A tryptophan in a surface loop is the landmark of this site on secondary thiamine-phosphate synthase from Gammaproteobacteria. Nearby lie an acidic stretch, a short helix and a strand flanked by an arginine. The binder is a 117-residue nanobody, numbered sequentially rather than by an antibody scheme. Every structure and outcome here is a computed prediction, not a measurement.

Target sequence: MHSASTVLSLQTRGGQLVEFTTELERWVAQQPITEGLCSVWLRHTSAGLIVCENADPDVQRDLRRYLWDLVPDGDTRFVHTAEGPDDMPAHVRSVLTGCQLSIPIIAGQLQLGTWQGVFVWEFRAQSHRRTLAVSLLGV

Starting nanobody: QVQLQESGGGLVQAGGSLRLSCKASGIDIRDLNMTWYRQAPGKERELVALIKKTGKSRTVDSVKGRFTISRDNVQNTVYLEMNNLKPEDTAVYYCNAFNSNEGEEYWGQGTQVTVSS

Here is the predicted structure of the unmutated complex.
Amino acid sequence: MHSASTVLSLQTRGGQLVEFTTELERWVAQQPITEGLCSVWLRHTSAGLIVCENADPDVQRDLRRYLWDLVPDGDTRFVHTAEGPDDMPAHVRSVLTGCQLSIPIIAGQLQLGTWQGVFVWEFRAQSHRRTLAVSLLGV
Amino acid sequence: QVQLQESGGGLVQAGGSLRLSCKASGIDIRDLNMTWYRQAPGKERELVALIKKTGKSRTVDSVKGRFTISRDNVQNTVYLEMNNLKPEDTAVYYCNAFNSNEGEEYWGQGTQVTVSS
Repeated sequence: MHSASTVLSLQTRGGQLVEFTTELERWVAQQPITEGLCSVWLRHTSAGLIVCENADPDVQRDLRRYLWDLVPDGDTRFVHTAEGPDDMPAHVRSVLTGCQLSIPIIAGQLQLGTWQGVFVWEFRAQSHRRTLAVSLLGV
Repeated sequence: QVQLQESGGGLVQAGGSLRLSCKASGIDIRDLNMTWYRQAPGKERELVALIKKTGKSRTVDSVKGRFTISRDNVQNTVYLEMNNLKPEDTAVYYCNAFNSNEGEEYWGQGTQVTVSS
């Protein structure tokens, strides 16, 4: 049984889906694990961690429009306003999208499908640096 | 300066074929997903076909079996082979380049395809 861990740091712009698939695959390929599990944890409460189609830019445009329509900045239903109009909406978006992924490793490869990528989704309006903890466990 | 230049459009009779080209300059398409869109008069722009930087491709149902997208990373060019053309394929065809890591898009100026009945 082997384990390996790292931390990834990504620079984001407001509302951006930042793909890190290639970086993750490259790191996994360097580890002596052929069968196991890759766990990814986004260490933030105002960003999301998703698996999403990574080819068609319209999918990402539709997702952004849909989620911001569902949970708009400045929604007057929120009482938490001390950190600006986009803070509480970002927390709601984070709750809806989640902060973790579990991706199987088979034959030394992450089992992402042909059209799947892994993304950090920035829910605040300003740029941030977002961190991910990554752990592998297997044989 | 990044530029995408489409070419190969024109007038063709129904049932005919055309090959569109999208030549990129100022950027290397090797790491980009490439997409063909089209826009008919009075209609919204629609996706037609895409090809990932990995070479995997997809076409929309309305052109499946008739259109094929391909890329030549050495020539920095993307192609759309259009066969068995129909009048409803008449549109301006646009090339799009997308960098999912940076969230950046580039668009060409478009090339007119006109299919007469």

At the start, the binder's CDR2 residues L50, K52, K56 and R58 surround that tryptophan, the target's W115. CDR3 runs past target residues R13, Q16, E19, P57, Q60 and R61. Each step edits the binder and is compared with the baseline, the best design so far.

## Step 1: S100->T, G103->A

The predicted binding call for S100->T with G103->A is a gain. In CDR3, T100 keeps serine's hydrogen bond and packing with target E19 and adds a backbone-to-backbone hydrogen bond. A103 rests against target Q16, which glycine only grazed. Binder N101 and E104 gain a hydrogen bond to E23 and a salt bridge to R13, respectively, while K56 slips off W115 and E102 loses its bond to Q16. The added methyl groups may steady the loop. Both edits enter the baseline.

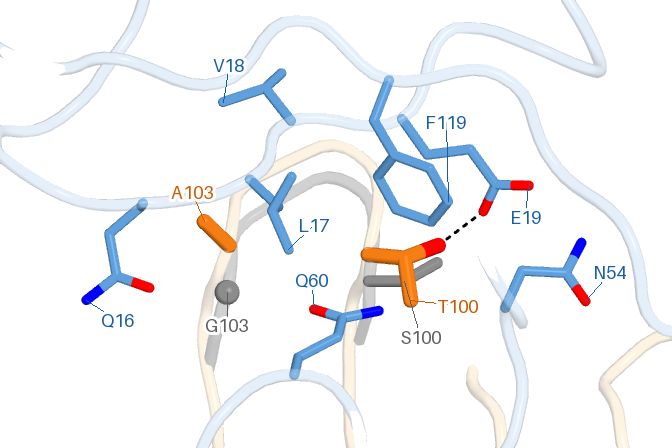
S100->T and G103->A near target Q16, V18 and E19, with old side chains in gray, new ones in orange and target residues in blue. Each close-up shows one of several predicted models, with close polar atoms joined by dashes; the description keeps to bonds found in a majority of the models.

## Step 2: L32->M, F98->M, N101->S

L32->M, F98->M and N101->S together seem to help predicted binding. Position 32 in CDR1 has no lasting target contact in either form. In CDR3, M98 stays on target P57 but gives up Q60, and S101 keeps the hydrogen bond to the E19 backbone but drops the one to E23. These losses do not explain the improvement. All three edits carry forward.

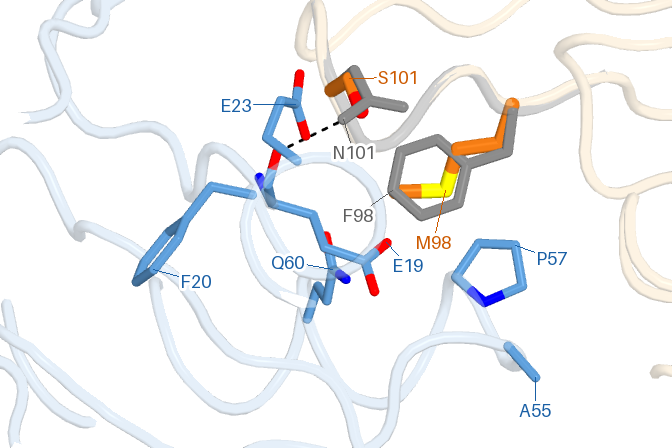
N101->S and F98->M beside target E19, E23, P57 and Q60.

## Step 3: R58->Q, E104->D

In this model, R58->Q with E104->D appears to leave the binder far worse at binding. Q58 still lies against target W115 but lacks the charge for arginine's salt bridge to E53. D104, a carbon shorter than glutamate, loses the salt bridge to target R13 and hardly reaches it. Either loss could matter. The baseline stands.

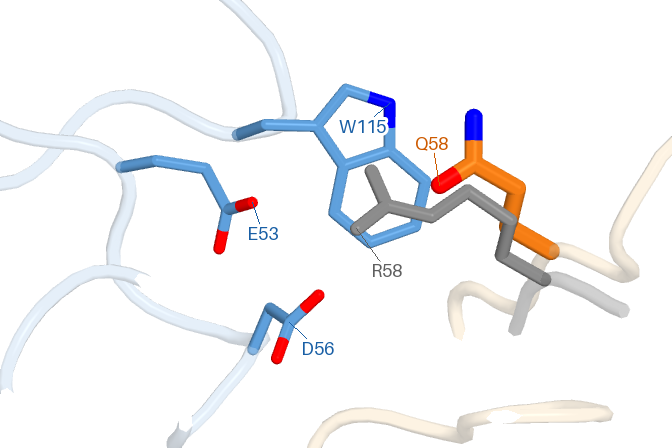
R58->Q beside target E53, D56 and W115.

## Step 4: N96->F, E105->L

N96->F with E105->L seems to diminish predicted affinity sharply. The model cannot place this variant reliably, so its contacts are unknown. In the baseline's CDR3, N96 only brushes target P57 and R61, while E105 forms a salt bridge with R61. Leucine cannot replace that charge, and phenylalanine may crowd the same spot. Neither is kept.

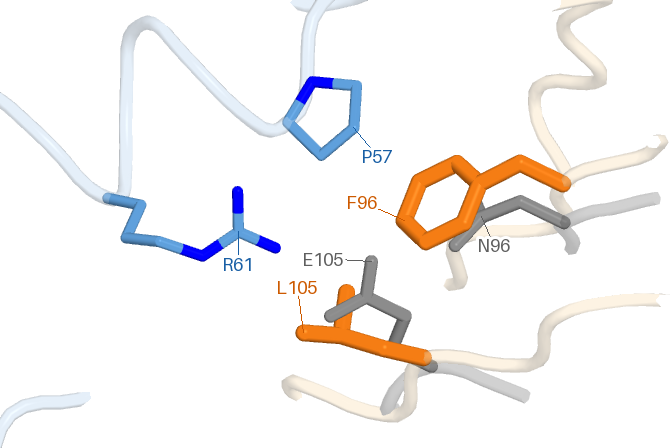
N96->F and E105->L near target P57 and R61.

## Step 5: S57->T, T100->S

The computed verdict on S57->T with T100->S is strongly detrimental. Position 57 in CDR2 skims target W115 either way, but binder L50 loses its packing there. S100 keeps the backbone pairing with target E19 yet loses the other hydrogen bond to it. Threonine's branch may help aim the hydroxyl, though the disturbance at W115 could also be responsible. Both edits are dropped.

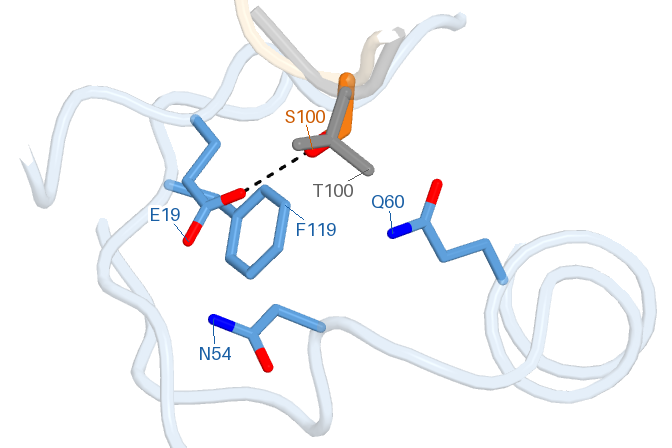
T100->S among target E19, N54, Q60 and F119.

## Step 6: E102->D, E105->I

Against the baseline, E102->D with E105->I greatly lowers predicted affinity. No dependable pose emerges. E102 bonds to target R13 through its own backbone, which aspartate could in principle still do. Isoleucine cannot form the salt bridge to target R61, making position 105 the likelier cause. The baseline is unchanged.

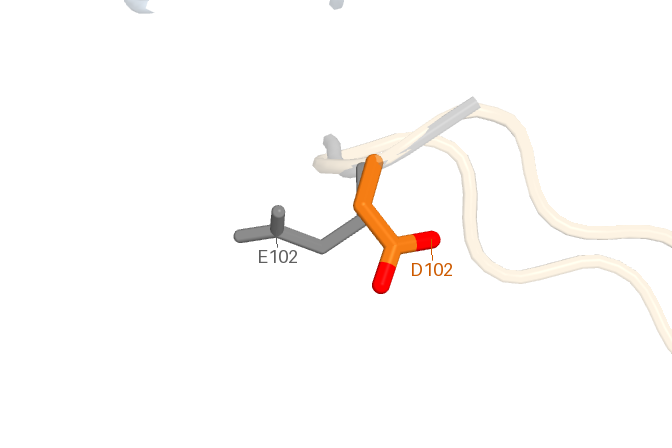
E102->D, with no target residue close enough to be drawn.

## Step 7: K56->E, R58->K, A103->L

The predicted call for K56->E, R58->K and A103->L is a loss. E56 lies on target T114 and W115 as lysine did. K58 stays on W115 but misses E53, so positive charge alone seems insufficient for that bridge. L103 extends its packing from Q16 to R13 and V18 and makes a backbone hydrogen bond to R13. Meanwhile, binder T100 stops packing on E19 and E104 loses its bridge to R13. The new contacts apparently do not cover the losses, and nothing is kept.

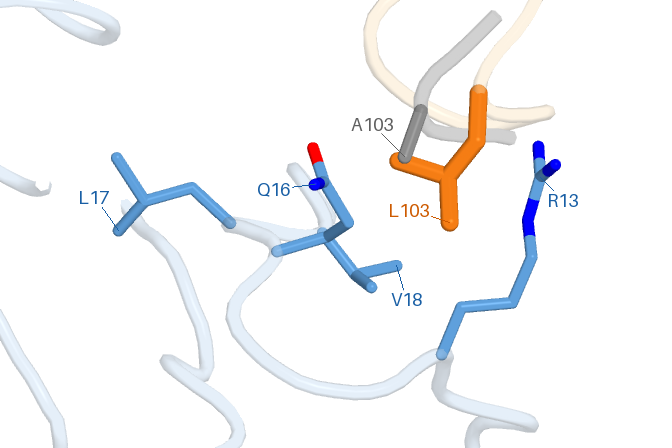
A103->L beside target R13, Q16, L17 and V18.

## Step 8: R58->I, N96->Y

R58->I with N96->Y seems to hurt predicted binding badly. The variant's placement is uncertain. Isoleucine cannot pair with target E53, and tyrosine puts a large ring where asparagine only just met P57 and R61. Either could unsettle the complex, and both are discarded.

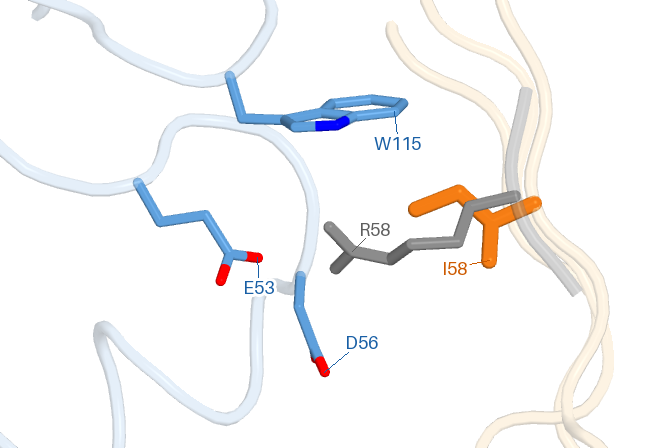
R58->I near target E53, D56 and W115.

## Step 9: N96->E, T100->R

In this model, N96->E with T100->R appears to leave the binder much worse at binding. On paper both offer charge partners, E96 for target R61 and R100 for target E19, but no credible pose results. Arginine may be too long for the close approach threonine makes to E19. The baseline holds.

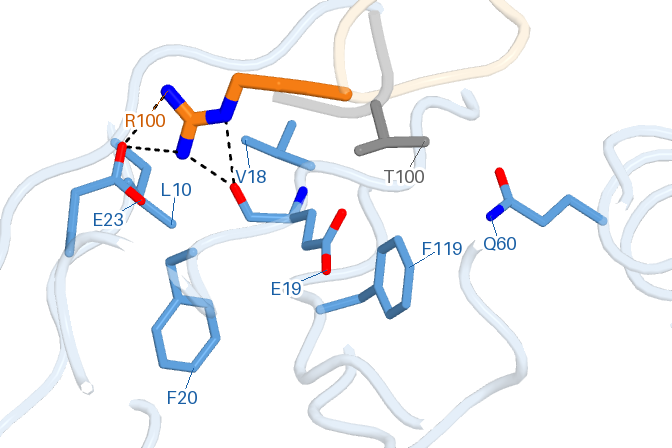
T100->R among target V18, E19, F20, E23 and F119.

## Step 10: K52->T, R58->Y, S101->V

K52->T, R58->Y and S101->V seem to cut predicted affinity steeply. The model finds no trustworthy complex. In the baseline, K52 hydrogen-bonds to target N54 and the T114 backbone while lying across A55 and W115, a span threonine probably cannot cover. Tyrosine removes the charge facing E53, and valine removes a hydroxyl beside the E19 backbone. None carries forward.

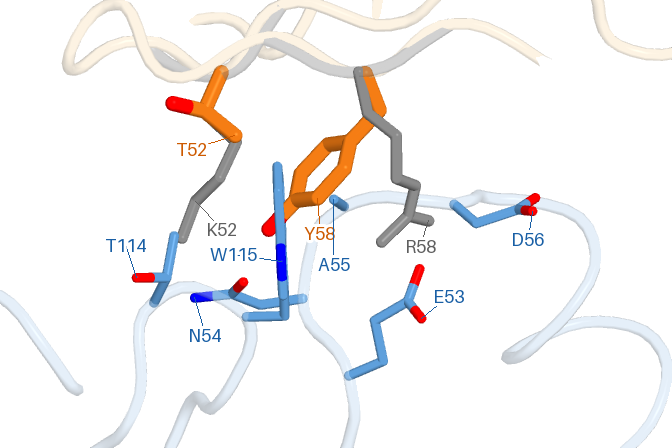
K52->T and R58->Y, laid onto the earlier design's pose, near target E53, N54, T114 and W115.

## Step 11: K52->S, A103->V

The computed verdict on K52->S with A103->V is heavily detrimental. The pose is again unresolved. Serine, like threonine, is probably too short to link target N54 and T114, although valine's extra bulk at Q16 may contribute. The baseline keeps K52 and A103.

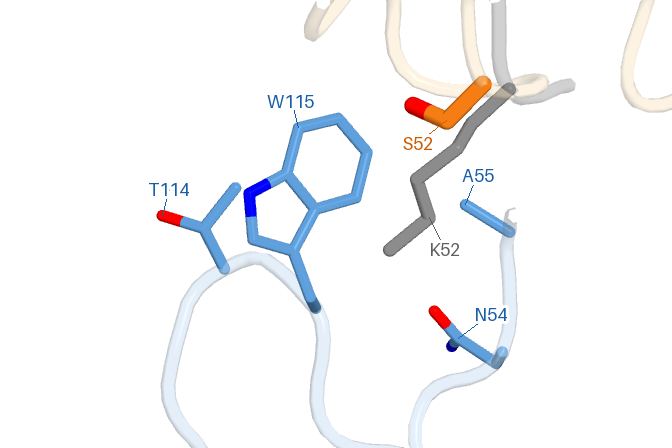
K52->S near target N54, A55, T114 and W115.

## Step 12: N33->S, S57->K, E104->Q

Relative to the baseline, N33->S, S57->K and E104->Q lower predicted affinity by a wide margin. With no reliable pose, only the old contacts offer clues. Serine may fall short of the hydrogen bond from CDR1's N33 to the target's N54 backbone. Lysine adds bulk and charge near W115, and glutamine gives up the charge facing R13. All three are set aside.

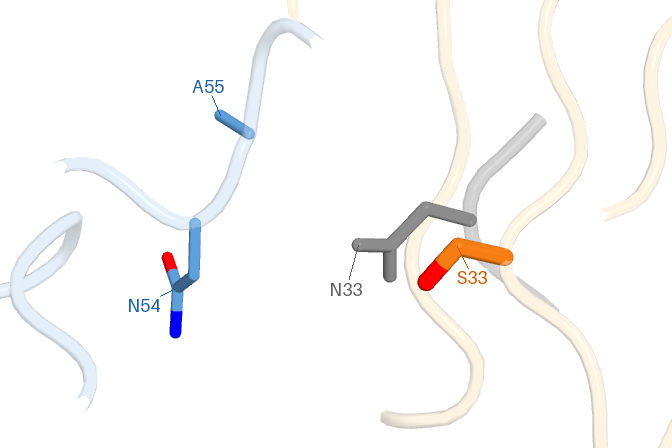
N33->S beside target N54 and A55.

## Step 13: I29->F, E104->L

The predicted call for I29->F with E104->L is a gain. Position 29 in CDR1 makes no steady contact before or after, so any effect is presumably indirect. L104 trades the salt bridge for packing against target R13, whose long side chain offers a nonpolar surface. The bridge is therefore dispensable here, though the credit cannot be divided between the edits. Both join the baseline.

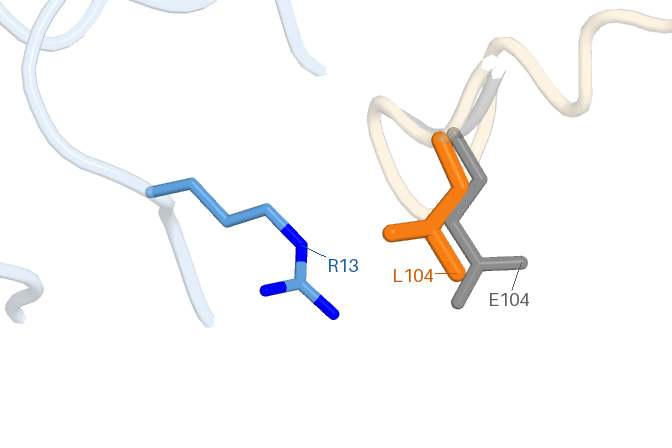
E104->L beside target R13.

## Step 14: T100->A, E105->D

T100->A with E105->D seems very damaging to predicted binding. The binder cannot be positioned with confidence. Alanine has no hydroxyl to offer target E19, and aspartate keeps the negative charge but may not reach target R61. Neither edit is retained.

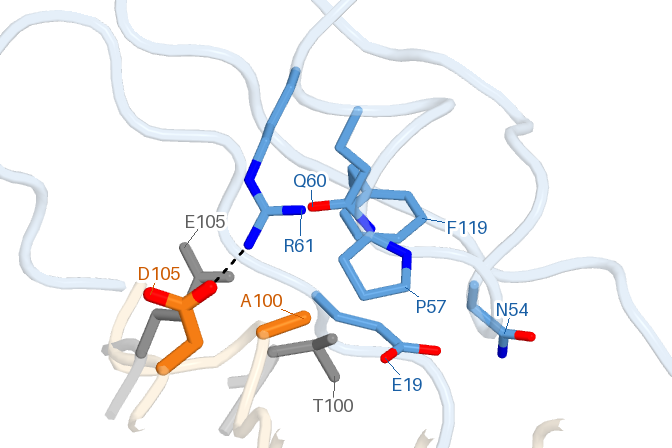
T100->A and E105->D near target E19, P57, Q60 and R61.

## Step 15: T35->M, E102->Y

In this model, T35->M with E102->Y appears to leave the binder far worse at binding. In CDR1, M35 packs against target P57, where threonine only grazed A55 and P57. Y102 preserves the backbone hydrogen bond to R13. However, the binder's framework residue Y37 loses its packing on D58, and L104 comes off R13. The larger side chains may displace their neighbors. The baseline stays.

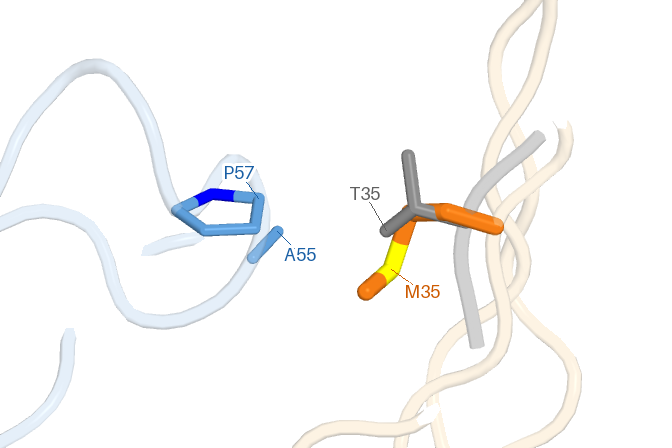
T35->M beside target A55 and P57.

## Step 16: T35->L, K56->L

T35->L with K56->L seems to weaken predicted affinity severely. No convincing pose is found. Leucine, like methionine, may be too large at 35, facing target A55 and P57. At 56, its branched shape may sit poorly on T114 and W115, where both lysine and glutamate could lie. Both are dropped.

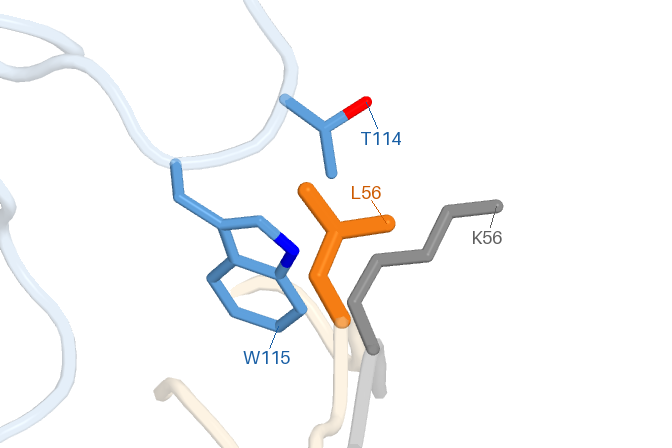
K56->L beside target T114 and W115.

## Step 17: T100->I, S101->V, L104->W

The computed verdict on T100->I, S101->V and L104->W is strongly detrimental. The complex is too uncertain to give contacts. The first two edits strip both hydroxyls from the segment that hydrogen-bonds to target E19, and tryptophan may be too bulky beside R13. The baseline is unchanged.

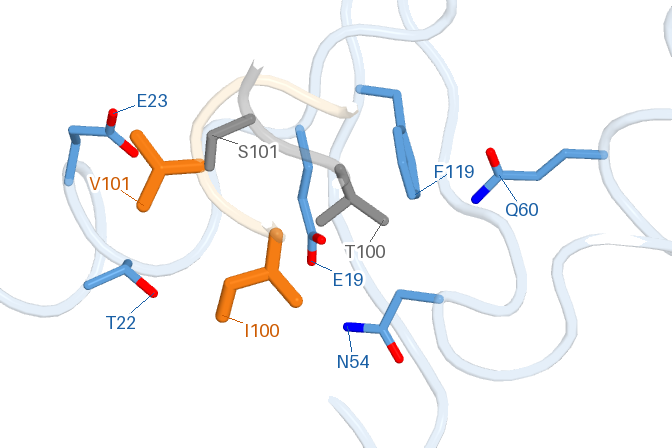
T100->I and S101->V near target E19, T22, E23 and F119.

## Step 18: M32->L, M98->F, L104->E

Against the baseline, M32->L, M98->F and L104->E lower predicted affinity. All three restore starting residues. L32 still has no steady contact, F98 regains target Q60 alongside P57, and E104 recovers the salt bridge to R13. The contacts do not explain the decline, but at least one of M32, M98 and L104 appears useful. All three stay.

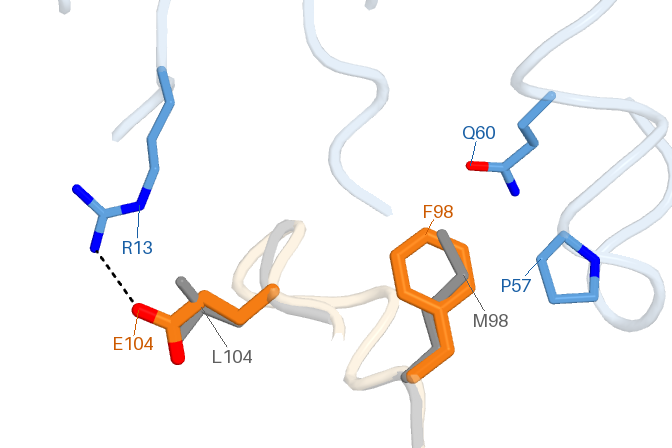
M98->F and L104->E near target R13, P57 and Q60.

## What the target wants

The best design is the baseline from step 13, carrying I29->F, L32->M, F98->M, S100->T, N101->S, G103->A and E104->L. It is predicted to bind far better than the start, with moderate confidence in the modelled interface.

Final nanobody: QVQLQESGGGLVQAGGSLRLSCKASGIDFRDMNMTWYRQAPGKERELVALIKKTGKSRTVDSVKGRFTISRDNVQNTVYLEMNNLKPEDTAVYYCNAMNTSEALEYWGQGTQVTVSS

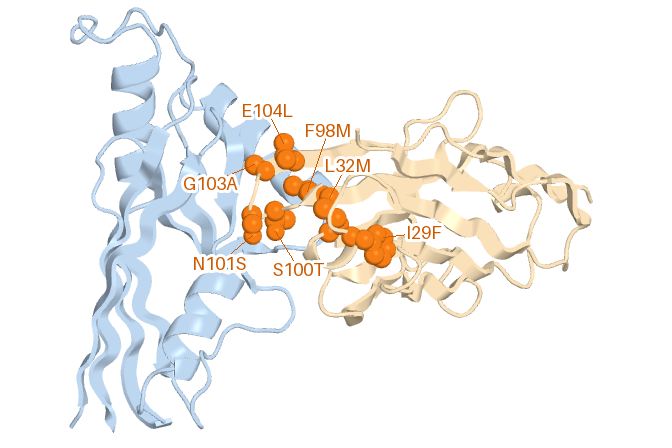
The final complex, with the target in pale blue, the binder in pale orange and side chains that differ from the start as orange spheres.

Every step combines edits, so preferences at single positions are inferences. Around target W115, the predictions favor binder L50 for packing and long, basic side chains at 52, 56 and 58, with K52 reaching N54 and T114 and R58 bridging to E53. Binder N33 bonds to the N54 backbone. From the framework, L47 rests on target D56 and Y37 hydrogen-bonds to D58 and R61.

In CDR3, the predictions favor small hydroxyl residues, T100 and S101, at target E19 and a full-length glutamate at 105 for R61. Modest nonpolar side chains suit the rest: M98 on P57, A103 on Q16 and L104 on R13, beside the backbone bond from E102.

They disfavor shortening K52, replacing R58 or E105, removing the hydroxyls facing E19, and adding bulk at 35, 96 or 103. An extra contact is a poor trade when established ones are lost along with it.